Side-chain substitutions in a nanobody against a PTS subunit IIA

The target is a Vibrionaceae protein annotated as subunit IIA of a PTS sugar transporter, possibly a single domain of it. The site addressed by the binder, a nanobody (VHH), consists mostly of beta strands, with some loop residues.

Target sequence: MVIQISGGRVIATMHEVMVKLQENRATLQAQVDDISILAAAKMLVVSGGSINWSISLETDENVQALSDATGIAAKE

Starting nanobody sequence: EVQLLESGGGEVQPGGSLRLSCAASGFTFSSYLMSWYRQAPGKQREWVSTIITEEYTMYAESVKGRFTISRDNAKNTLYLQMSSLRAEDTAVYYCARGNPLLFIADQQSGDVWGQGTLVTVKP

Co-folded model of the target and the binder:
Amino acid sequence: MVIQISGGRVIATMHEVMVKLQENRATLQAQVDDISILAAAKMLVVSGGSINWSISLETDENVQALSDATGIAAKE
Amino acid sequence: EVQLLESGGGEVQPGGSLRLSCAASGFTFSSYLMSWYRQAPGKQREWVSTIITEEYTMYAESVKGRFTISRDNAKNTLYLQMSSLRAEDTAVYYCARGNPLLFIADQQSGDVWGQGTLVTVKP
């Protein structure tokens, strides 16, 4: 599943999430076990691994798409 | 003008507690993730904790279980409750506003920073 955001795109499977940032040509990667999806804030959050990070998903549609692709339920 | 002002630093004995505050002005406080960083003498500034919403917080491993980040959006204030303080917690503590589009904890990701408040834990 590929989800478009303002600074790049989110590529999601049932196993991992990758965020490709167009401006810096950088890739952030996380296993789905380390992600949280915040519905109200519209954010993907990664914690519990070696690097903690977050990125805005911008829309409710993107929150739902990420949740569906990863199998991770969004939190309020 | 966007400003952050830390307070609450001071001297404390090992095992003691302090509560830091960061007063924010000039922006919609509730729309931003907020962080604490610290810098010990002669060391690089390091990430301590981030709060995204009142209910979602992240902590550096070195402070988990001892520090609690919180925010009061009605008062535009960020807090850090520090407990079980150790000598290695001695540092200048900085409040930082995080970019809601992208945040990476181990980088100095803040777009606005306070001047800092000194916490000294006596040996």
């Amino acid at each position: 599943m590929v989800i478009q955001i303002s600074g790049g795109r989110v590529i999601a499977t049932m196993h991992e999430v990758m965020v490709k940032l167009q401006e810096n040509r950088a890739t952030l990667q996380a296993q789905v076990d380390d992600i949280s999806i915040l519905a109200a804030a519209k954010m993907l959050v990664v914690s519990g691994g070696s690097i903690n990070w977050s990125i805005s998903l911008e829309t409710d549609e993107n929150v739902q798409a990420l949740s569906d692709a990863t199998g991770i339920a969004a939190k309020e | 003008e966007v400003q952050l002002l830390e307070s609450g630093g001071g001297e404390v004995q090992p095992g003691g507690s302090l509560r830091l505050s960061c007063a924010a002005s000039g922006f919609t406080f509730s729309s931003y993730l907020m962080s604490w960083y610290r810098q010990a003498p002669g060391k690089q500034r390091e990430w301590v904790s981030t709060i995204i919403t009142e209910e979602y917080t992240m902590y550096a491993e070195s402070v988990k279980g001892r520090f609690t980040i919180s925010r009061d959006n009605a008062k535009n204030t960020l807090y850090l409750q520090m407990s079980s303080l150790r000598a290695e917690d001695t540092a200048v503590y900085y409040c930082a506003r995080g970019n809601p589009l992208l945040f990476i904890a181990d980088q100095q990701s803040g777009d606005v920073w306070g001047q800092g408040t000194l916490v000294t834990v006596k040996p």

All structures and binding outcomes here are computed predictions, with no laboratory measurement behind them. Each variant is made from, and compared with, the best design so far, called the template. Substitutions are always in the binder, and numbering runs sequentially along each chain, without an antibody scheme.

1. What happens when Met58 changes to Gln and Leu102 to Tyr? Met58, in CDR2, rests on target Val45 and Ser47, while Leu102, in CDR3, lies against target Ile55. Predicted affinity falls sharply, and the binder has no reliable placement. Added polarity at 58 or added bulk at 102 could spoil the packing, but the two effects cannot be separated.

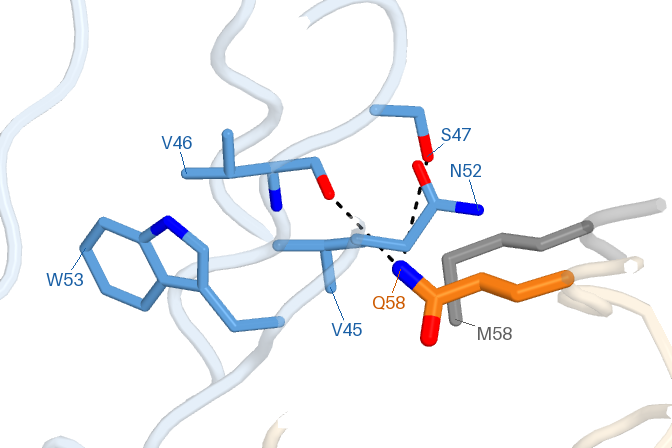
Met58 to Gln beside target Val45, Val46, Ser47, Asn52 and Trp53, with the old side chain gray, the new one orange and target residues blue. Only one of the repeated predictions is pictured each time, with dashes for its possible hydrogen bonds; the text follows the consensus of the predictions, so the two can differ.

2. What does Tyr56 to Ser do? This CDR2 tyrosine hydrogen-bonds to target Ser36 and presses against it, Leu38 and Val45. The result is a large fall in predicted affinity, with no dependable model of the complex. Serine keeps a hydroxyl but is probably too short to reach that patch.

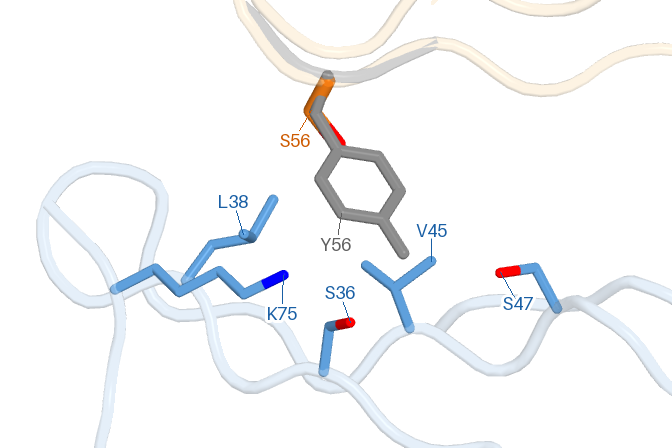
Tyr56 to Ser, overlaid on the template's pose, with target Ser36, Leu38, Val45, Ser47 and Lys75.

3. How does Pro100 to Gly fare? The proline, in CDR3, only grazes target Met43 and Ser56. Predicted affinity falls, and the binder's position becomes uncertain. With so little contact to lose, the likelier cause is flexibility: proline restrains a backbone, whereas glycine frees it.

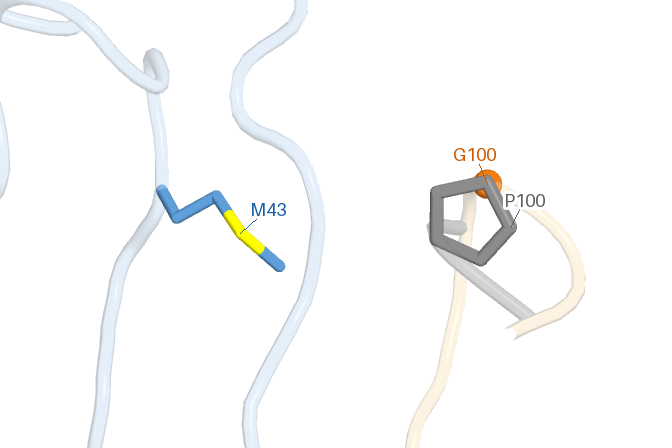
Pro100 to Gly, with target Met43.

4. What follows from Leu33 to Lys with Phe103 to Asn? Leu33, in CDR1, lightly touches target Met43 and Ser54, and Phe103, in CDR3, shares a backbone hydrogen bond with that serine. Predicted affinity falls steeply, leaving no trustworthy contacts to inspect. A charge near the methionine, the loss of the aromatic ring, or both may be responsible.

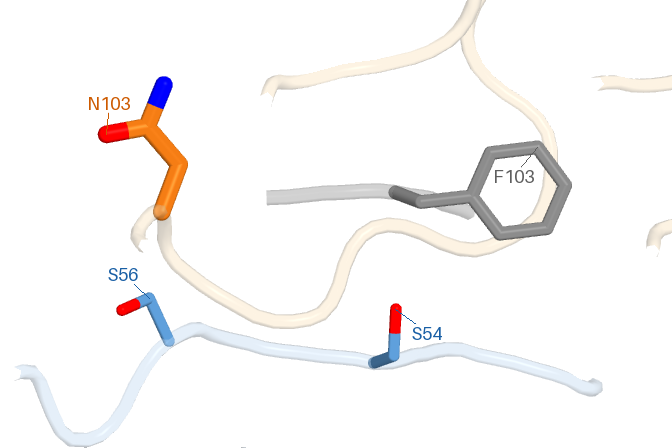
Phe103 to Asn, overlaid on the template's pose, with target Ser54 and Ser56.

5. What about Leu102 to Ile with Asp106 to Asn? Leu102 sits against target Ile55, and Asp106, also in CDR3, brushes target Ile51. Predicted affinity holds about level, so the template stays. Ile102 meets target Leu21 as well as Ile55, and Asn106 hydrogen-bonds to the backbone of target Ser50. These similarly sized replacements appear to fit, though their extra contacts bring no clear gain.

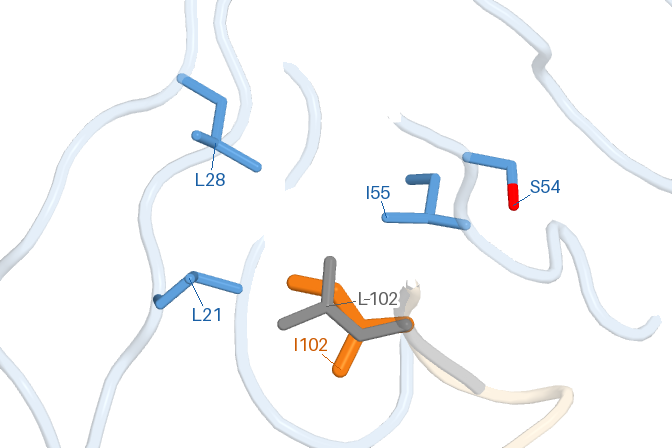
Leu102 to Ile, with target Leu21, Leu28, Ser54 and Ile55.

6. What is the effect of Ala105 to Gly? This CDR3 alanine nestles against target Asn52, and their backbones share a hydrogen bond. Predicted affinity falls a long way, and no convincing bound arrangement emerges. The missing methyl group probably supplies both packing and restraint on the backbone.

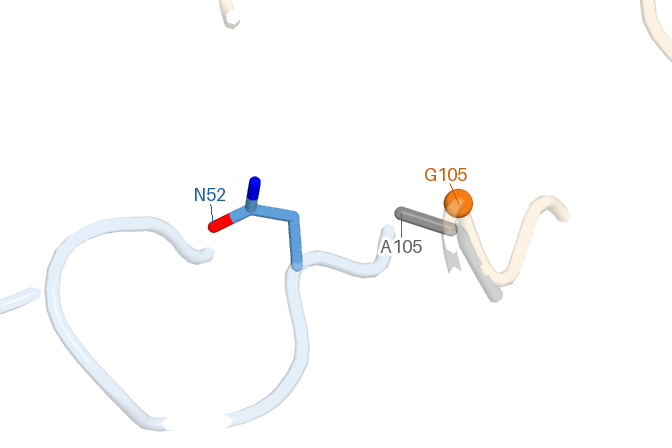
Ala105 to Gly, with target Asn52.

7. How do Thr53 to Met and Pro100 to Leu perform together? Thr53, in CDR2, just reaches target Ala41, and Pro100 skims target Met43 and Ser56. There is little change in predicted affinity, and neither substitution is kept. Met53 now leans on target Ala41, while Leu100 meets target Met43 and forms a backbone hydrogen bond with target Ser56. The cost of ordering more flexible residues may offset the closer contact.

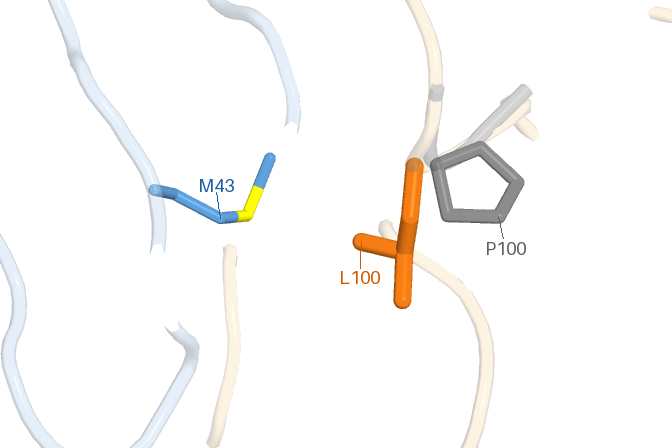
Pro100 to Leu, with target Met43.

8. What comes of Ile104 to Trp? In the template, this CDR3 isoleucine lies against target Trp53. Predicted affinity falls heavily, and the variant cannot be placed with confidence. Although both side chains are hydrophobic, the indole is plausibly too large for the available space.

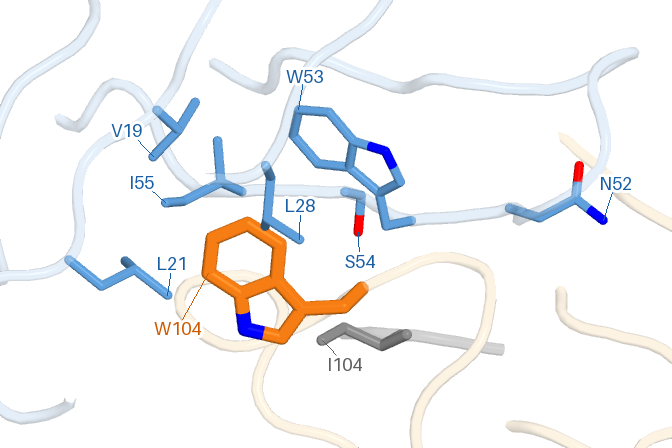
Ile104 to Trp, overlaid on the template's pose, with target Val19, Leu21, Leu28, Asn52, Trp53, Ser54 and Ile55.

9. What does Leu101 to Gly do? Leu101, in CDR3, engages target Ser56 through a hydrogen bond between backbones. Predicted affinity rises, and this variant becomes the template. Gly101 makes the same bond, so the contacts do not explain the gain, although they suggest that the leucine side chain is dispensable.

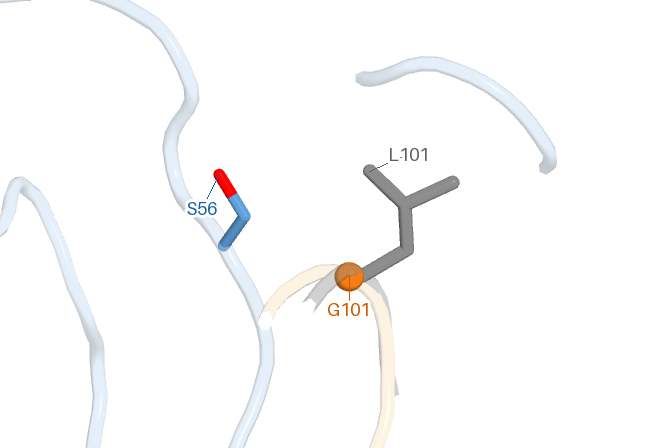
Leu101 to Gly, with target Ser56.

10. How does the design respond to Ile104 to Asn? In the new template, Ile104 makes only glancing contact with target Leu28, Asn52 and Trp53. A large fall in predicted affinity follows, with no well-defined complex. A polar amide probably suits these largely hydrophobic neighbours poorly. Together with variant 8, this suggests that both size and polarity matter here.

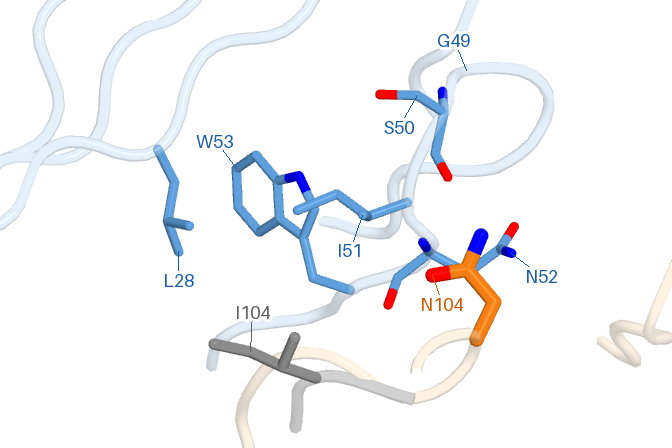
Ile104 to Asn, overlaid on the template's pose, with target Leu28, Gly49, Ser50, Ile51, Asn52 and Trp53.

11. What happens with Phe103 to Leu? The phenylalanine's contact is its backbone hydrogen bond to target Ser54. Predicted affinity falls sharply, and the binding geometry is left unresolved. Leucine has the same backbone groups, so that bond alone cannot explain the result. The ring may help hold CDR3 in shape.

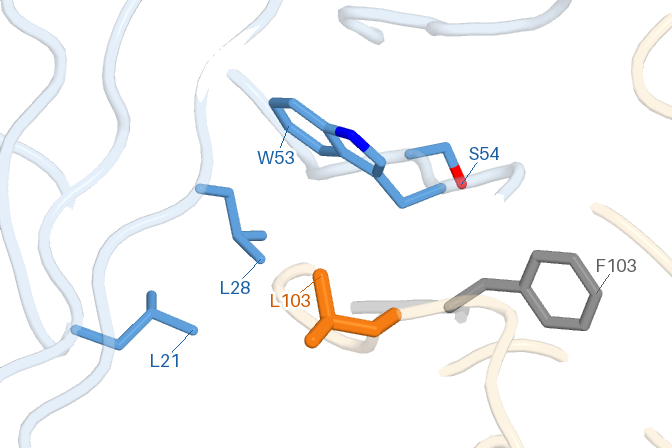
Phe103 to Leu, with target Leu21, Leu28, Trp53 and Ser54.

12. What follows from Gly98 to Asn with Asp106 to Asn? Gly98, in CDR3, has no consistent contact with the target, and Asp106 grazes target Ser50 and Ile51. The pair raises predicted affinity, and both substitutions join Gly101 in the template. Neither asparagine touches the target steadily, so any explanation, such as altered loop shape or charge, is indirect. Asn106 also appears in variant 5, but neither substitution is tested alone.

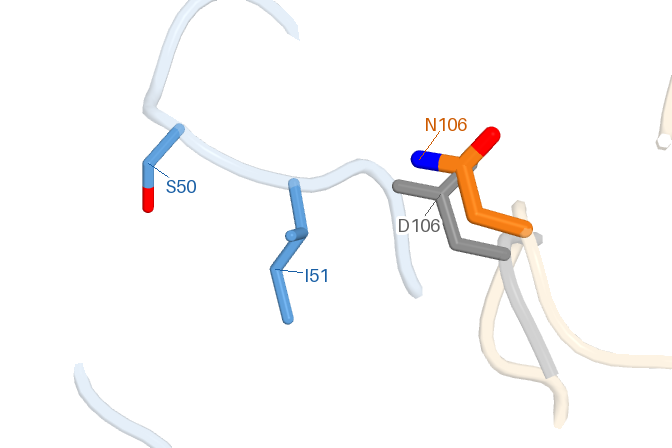
Asp106 to Asn, with target Ser50 and Ile51.

13. How do Tyr56 to Arg and Pro100 to Glu fare? In this template, Tyr56 rests on target Leu38, and the backbone of Pro100 accepts a hydrogen bond from that of target Ser56. Predicted affinity falls far, with no credible placement for the binder. Either new charge could be unwelcome near hydrophobic target residues such as Leu38 and Met43.

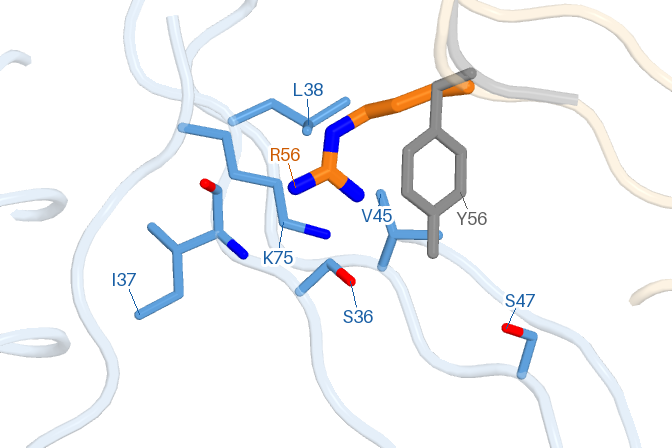
Tyr56 to Arg, overlaid on the template's pose, with target Ser36, Ile37, Leu38, Val45, Ser47 and Lys75.

14. What about Leu33 to Val with Leu102 to Phe? Leu33 now sits against target Met43, and Leu102 against target Ile55. The fall in predicted affinity is large, and the new contacts cannot be read reliably. Both positions stay hydrophobic, which points to shape: valine may be too short, phenylalanine too bulky, or both.

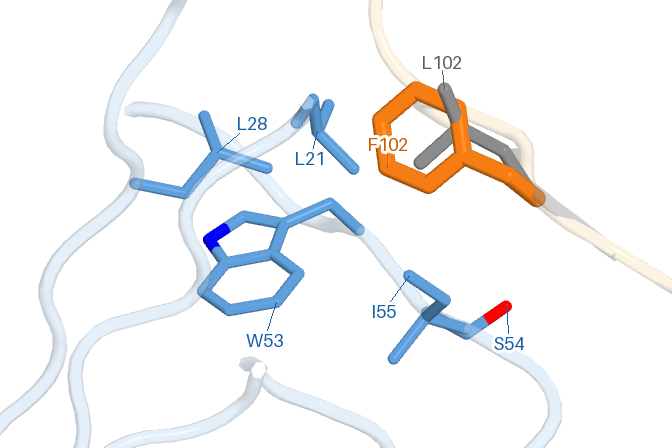
Leu102 to Phe, with target Leu21, Leu28, Trp53, Ser54 and Ile55.

15. What does Phe103 to Leu do now that the template carries Asn98 and Asn106? Phe103 still pairs its backbone with target Ser54. Once again predicted affinity falls steeply, without a settled complex. The same result on two templates strengthens the inference that the aromatic side chain has a structural role.

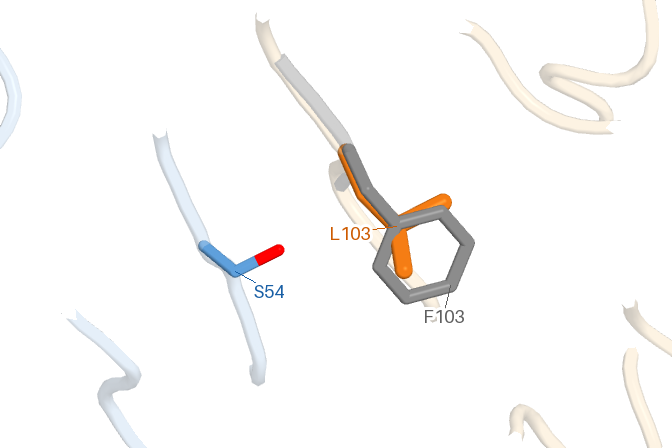
Phe103 to Leu, with target Ser54.

16. What is the effect of Gly101 to Arg? The glycine hydrogen-bonds to target Ser56, backbone to backbone. Predicted affinity rises, and Arg101 enters the template. The same bond persists, and no new contact accounts for the gain. Since glycine improves on leucine and arginine on glycine, neither small size nor backbone flexibility explains both steps. The position may be exposed to water, where a charged side chain would be better suited than a greasy one.

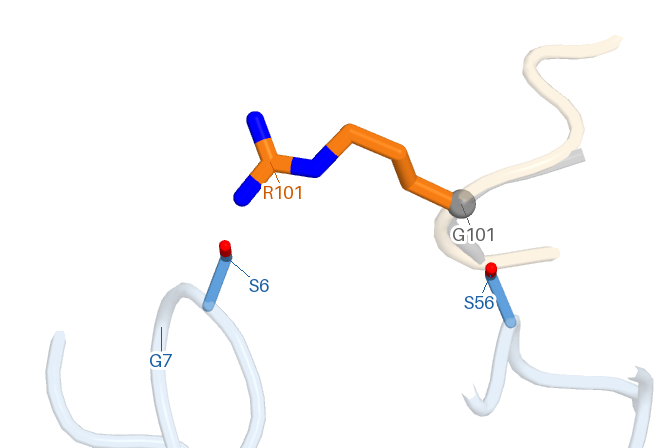
Gly101 to Arg, with target Ser6, Gly7 and Ser56.

17. What comes of Leu102 to Tyr with Phe103 to Thr? Leu102 contacts target Ile55, and Phe103 has its backbone bond to target Ser54. Predicted affinity falls greatly, and the binder's orientation is uncertain. Crowding at 102 and loss of the ring at 103 would each fit earlier variants, but their shares are unknown.

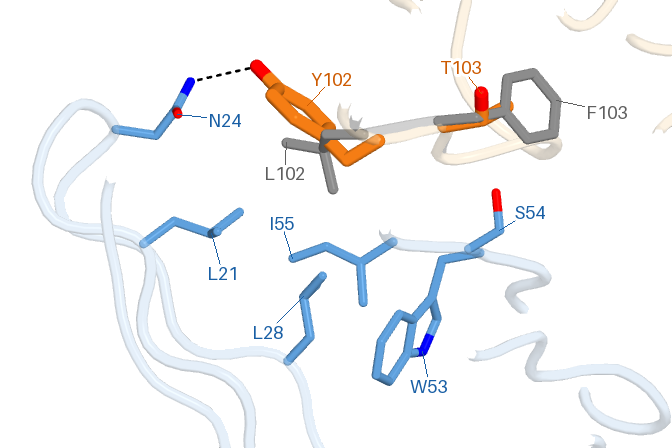
Leu102 to Tyr and Phe103 to Thr, with target Leu21, Asn24, Leu28, Trp53, Ser54 and Ile55.

18. How do Leu102 to Val and Ala105 to Gly perform together? Leu102 lies on target Ile55, while Ala105 has both packing and a backbone bond with target Asn52. This pair brings a large fall in predicted affinity. Val102 touches target Leu21 and Ile55, and Gly105 keeps the bond but loses the packing. Glycine alone is damaging in variant 6, making it the likelier cause, though valine may contribute.

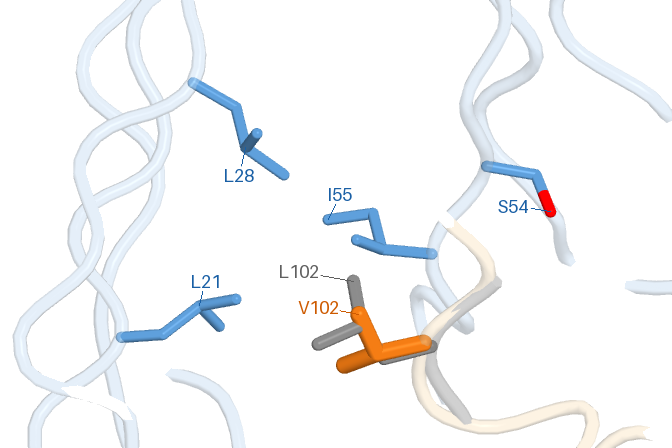
Leu102 to Val, with target Leu21, Leu28, Ser54 and Ile55.

19. What happens with Tyr56 to Asn? Here the tyrosine leans on target Ser36 and Leu38. Predicted affinity is essentially unchanged, and the template keeps Tyr56. Asn56 still reaches target Leu38, so a ring seems unnecessary in this setting. Asparagine's extra length may explain the contrast with serine in variant 2, although the templates also differ.

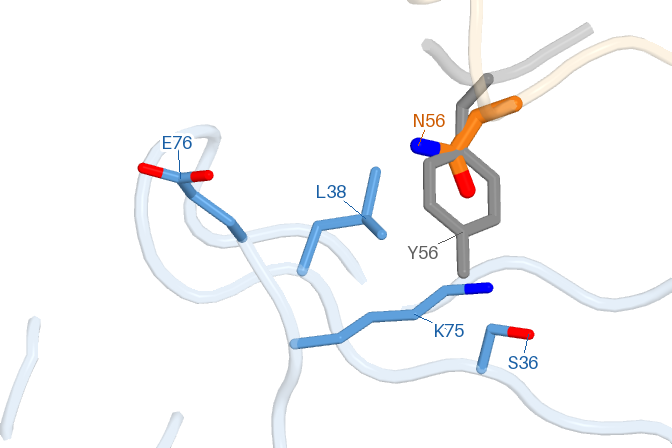
Tyr56 to Asn, with target Ser36, Leu38, Lys75 and Glu76.

The best design overall is variant 16, which differs from the start by Gly98 to Asn, Leu101 to Arg and Asp106 to Asn, all in CDR3. Its predicted affinity is far above that of the start, and its interface is modelled with moderate confidence.

Final nanobody sequence: EVQLLESGGGEVQPGGSLRLSCAASGFTFSSYLMSWYRQAPGKQREWVSTIITEEYTMYAESVKGRFTISRDNAKNTLYLQMSSLRAEDTAVYYCARNNPRLFIANQQSGDVWGQGTLVTVKP

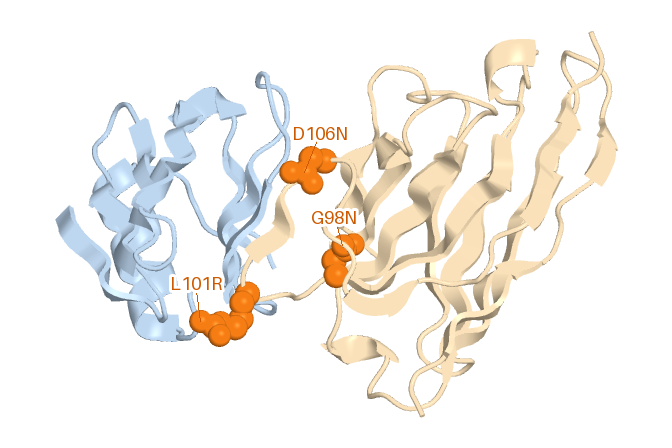
The whole final complex, with the target pale blue, the binder pale orange and the side chains that differ from the start as orange spheres.

The predictions favor a binder whose CDR3 runs alongside the target's backbone, with hydrogen bonds from binder positions 101, 103 and 105 to target Ser56, Ser54 and Asn52, respectively. Along this stretch they favor leucine or perhaps isoleucine at 102 against target Ile55, phenylalanine at 103, isoleucine at 104 near target Trp53, and alanine at 105. Arginine does best of the residues tried at 101, and asparagines at 98 and 106 help as a pair, though none of these adds a steady contact.

Around that core, the modelled interface places binder Leu33 on target Met43, binder Ile52 on target Val45, and binder Trp47 and Met58 on target Asn52. None of these hydrophobic side chains is varied alone. Binder position 56 appears to need enough reach to meet target Leu38, which tyrosine and asparagine both provide.

In the binder, the predictions argue against glycine at 100 or 105, serine at 56, loss of the ring at 103, and a very large or polar residue at 104. Aromatic residues at 102 and charges at 33, 56 or 100 also look unfavorable, although that evidence comes only from paired substitutions.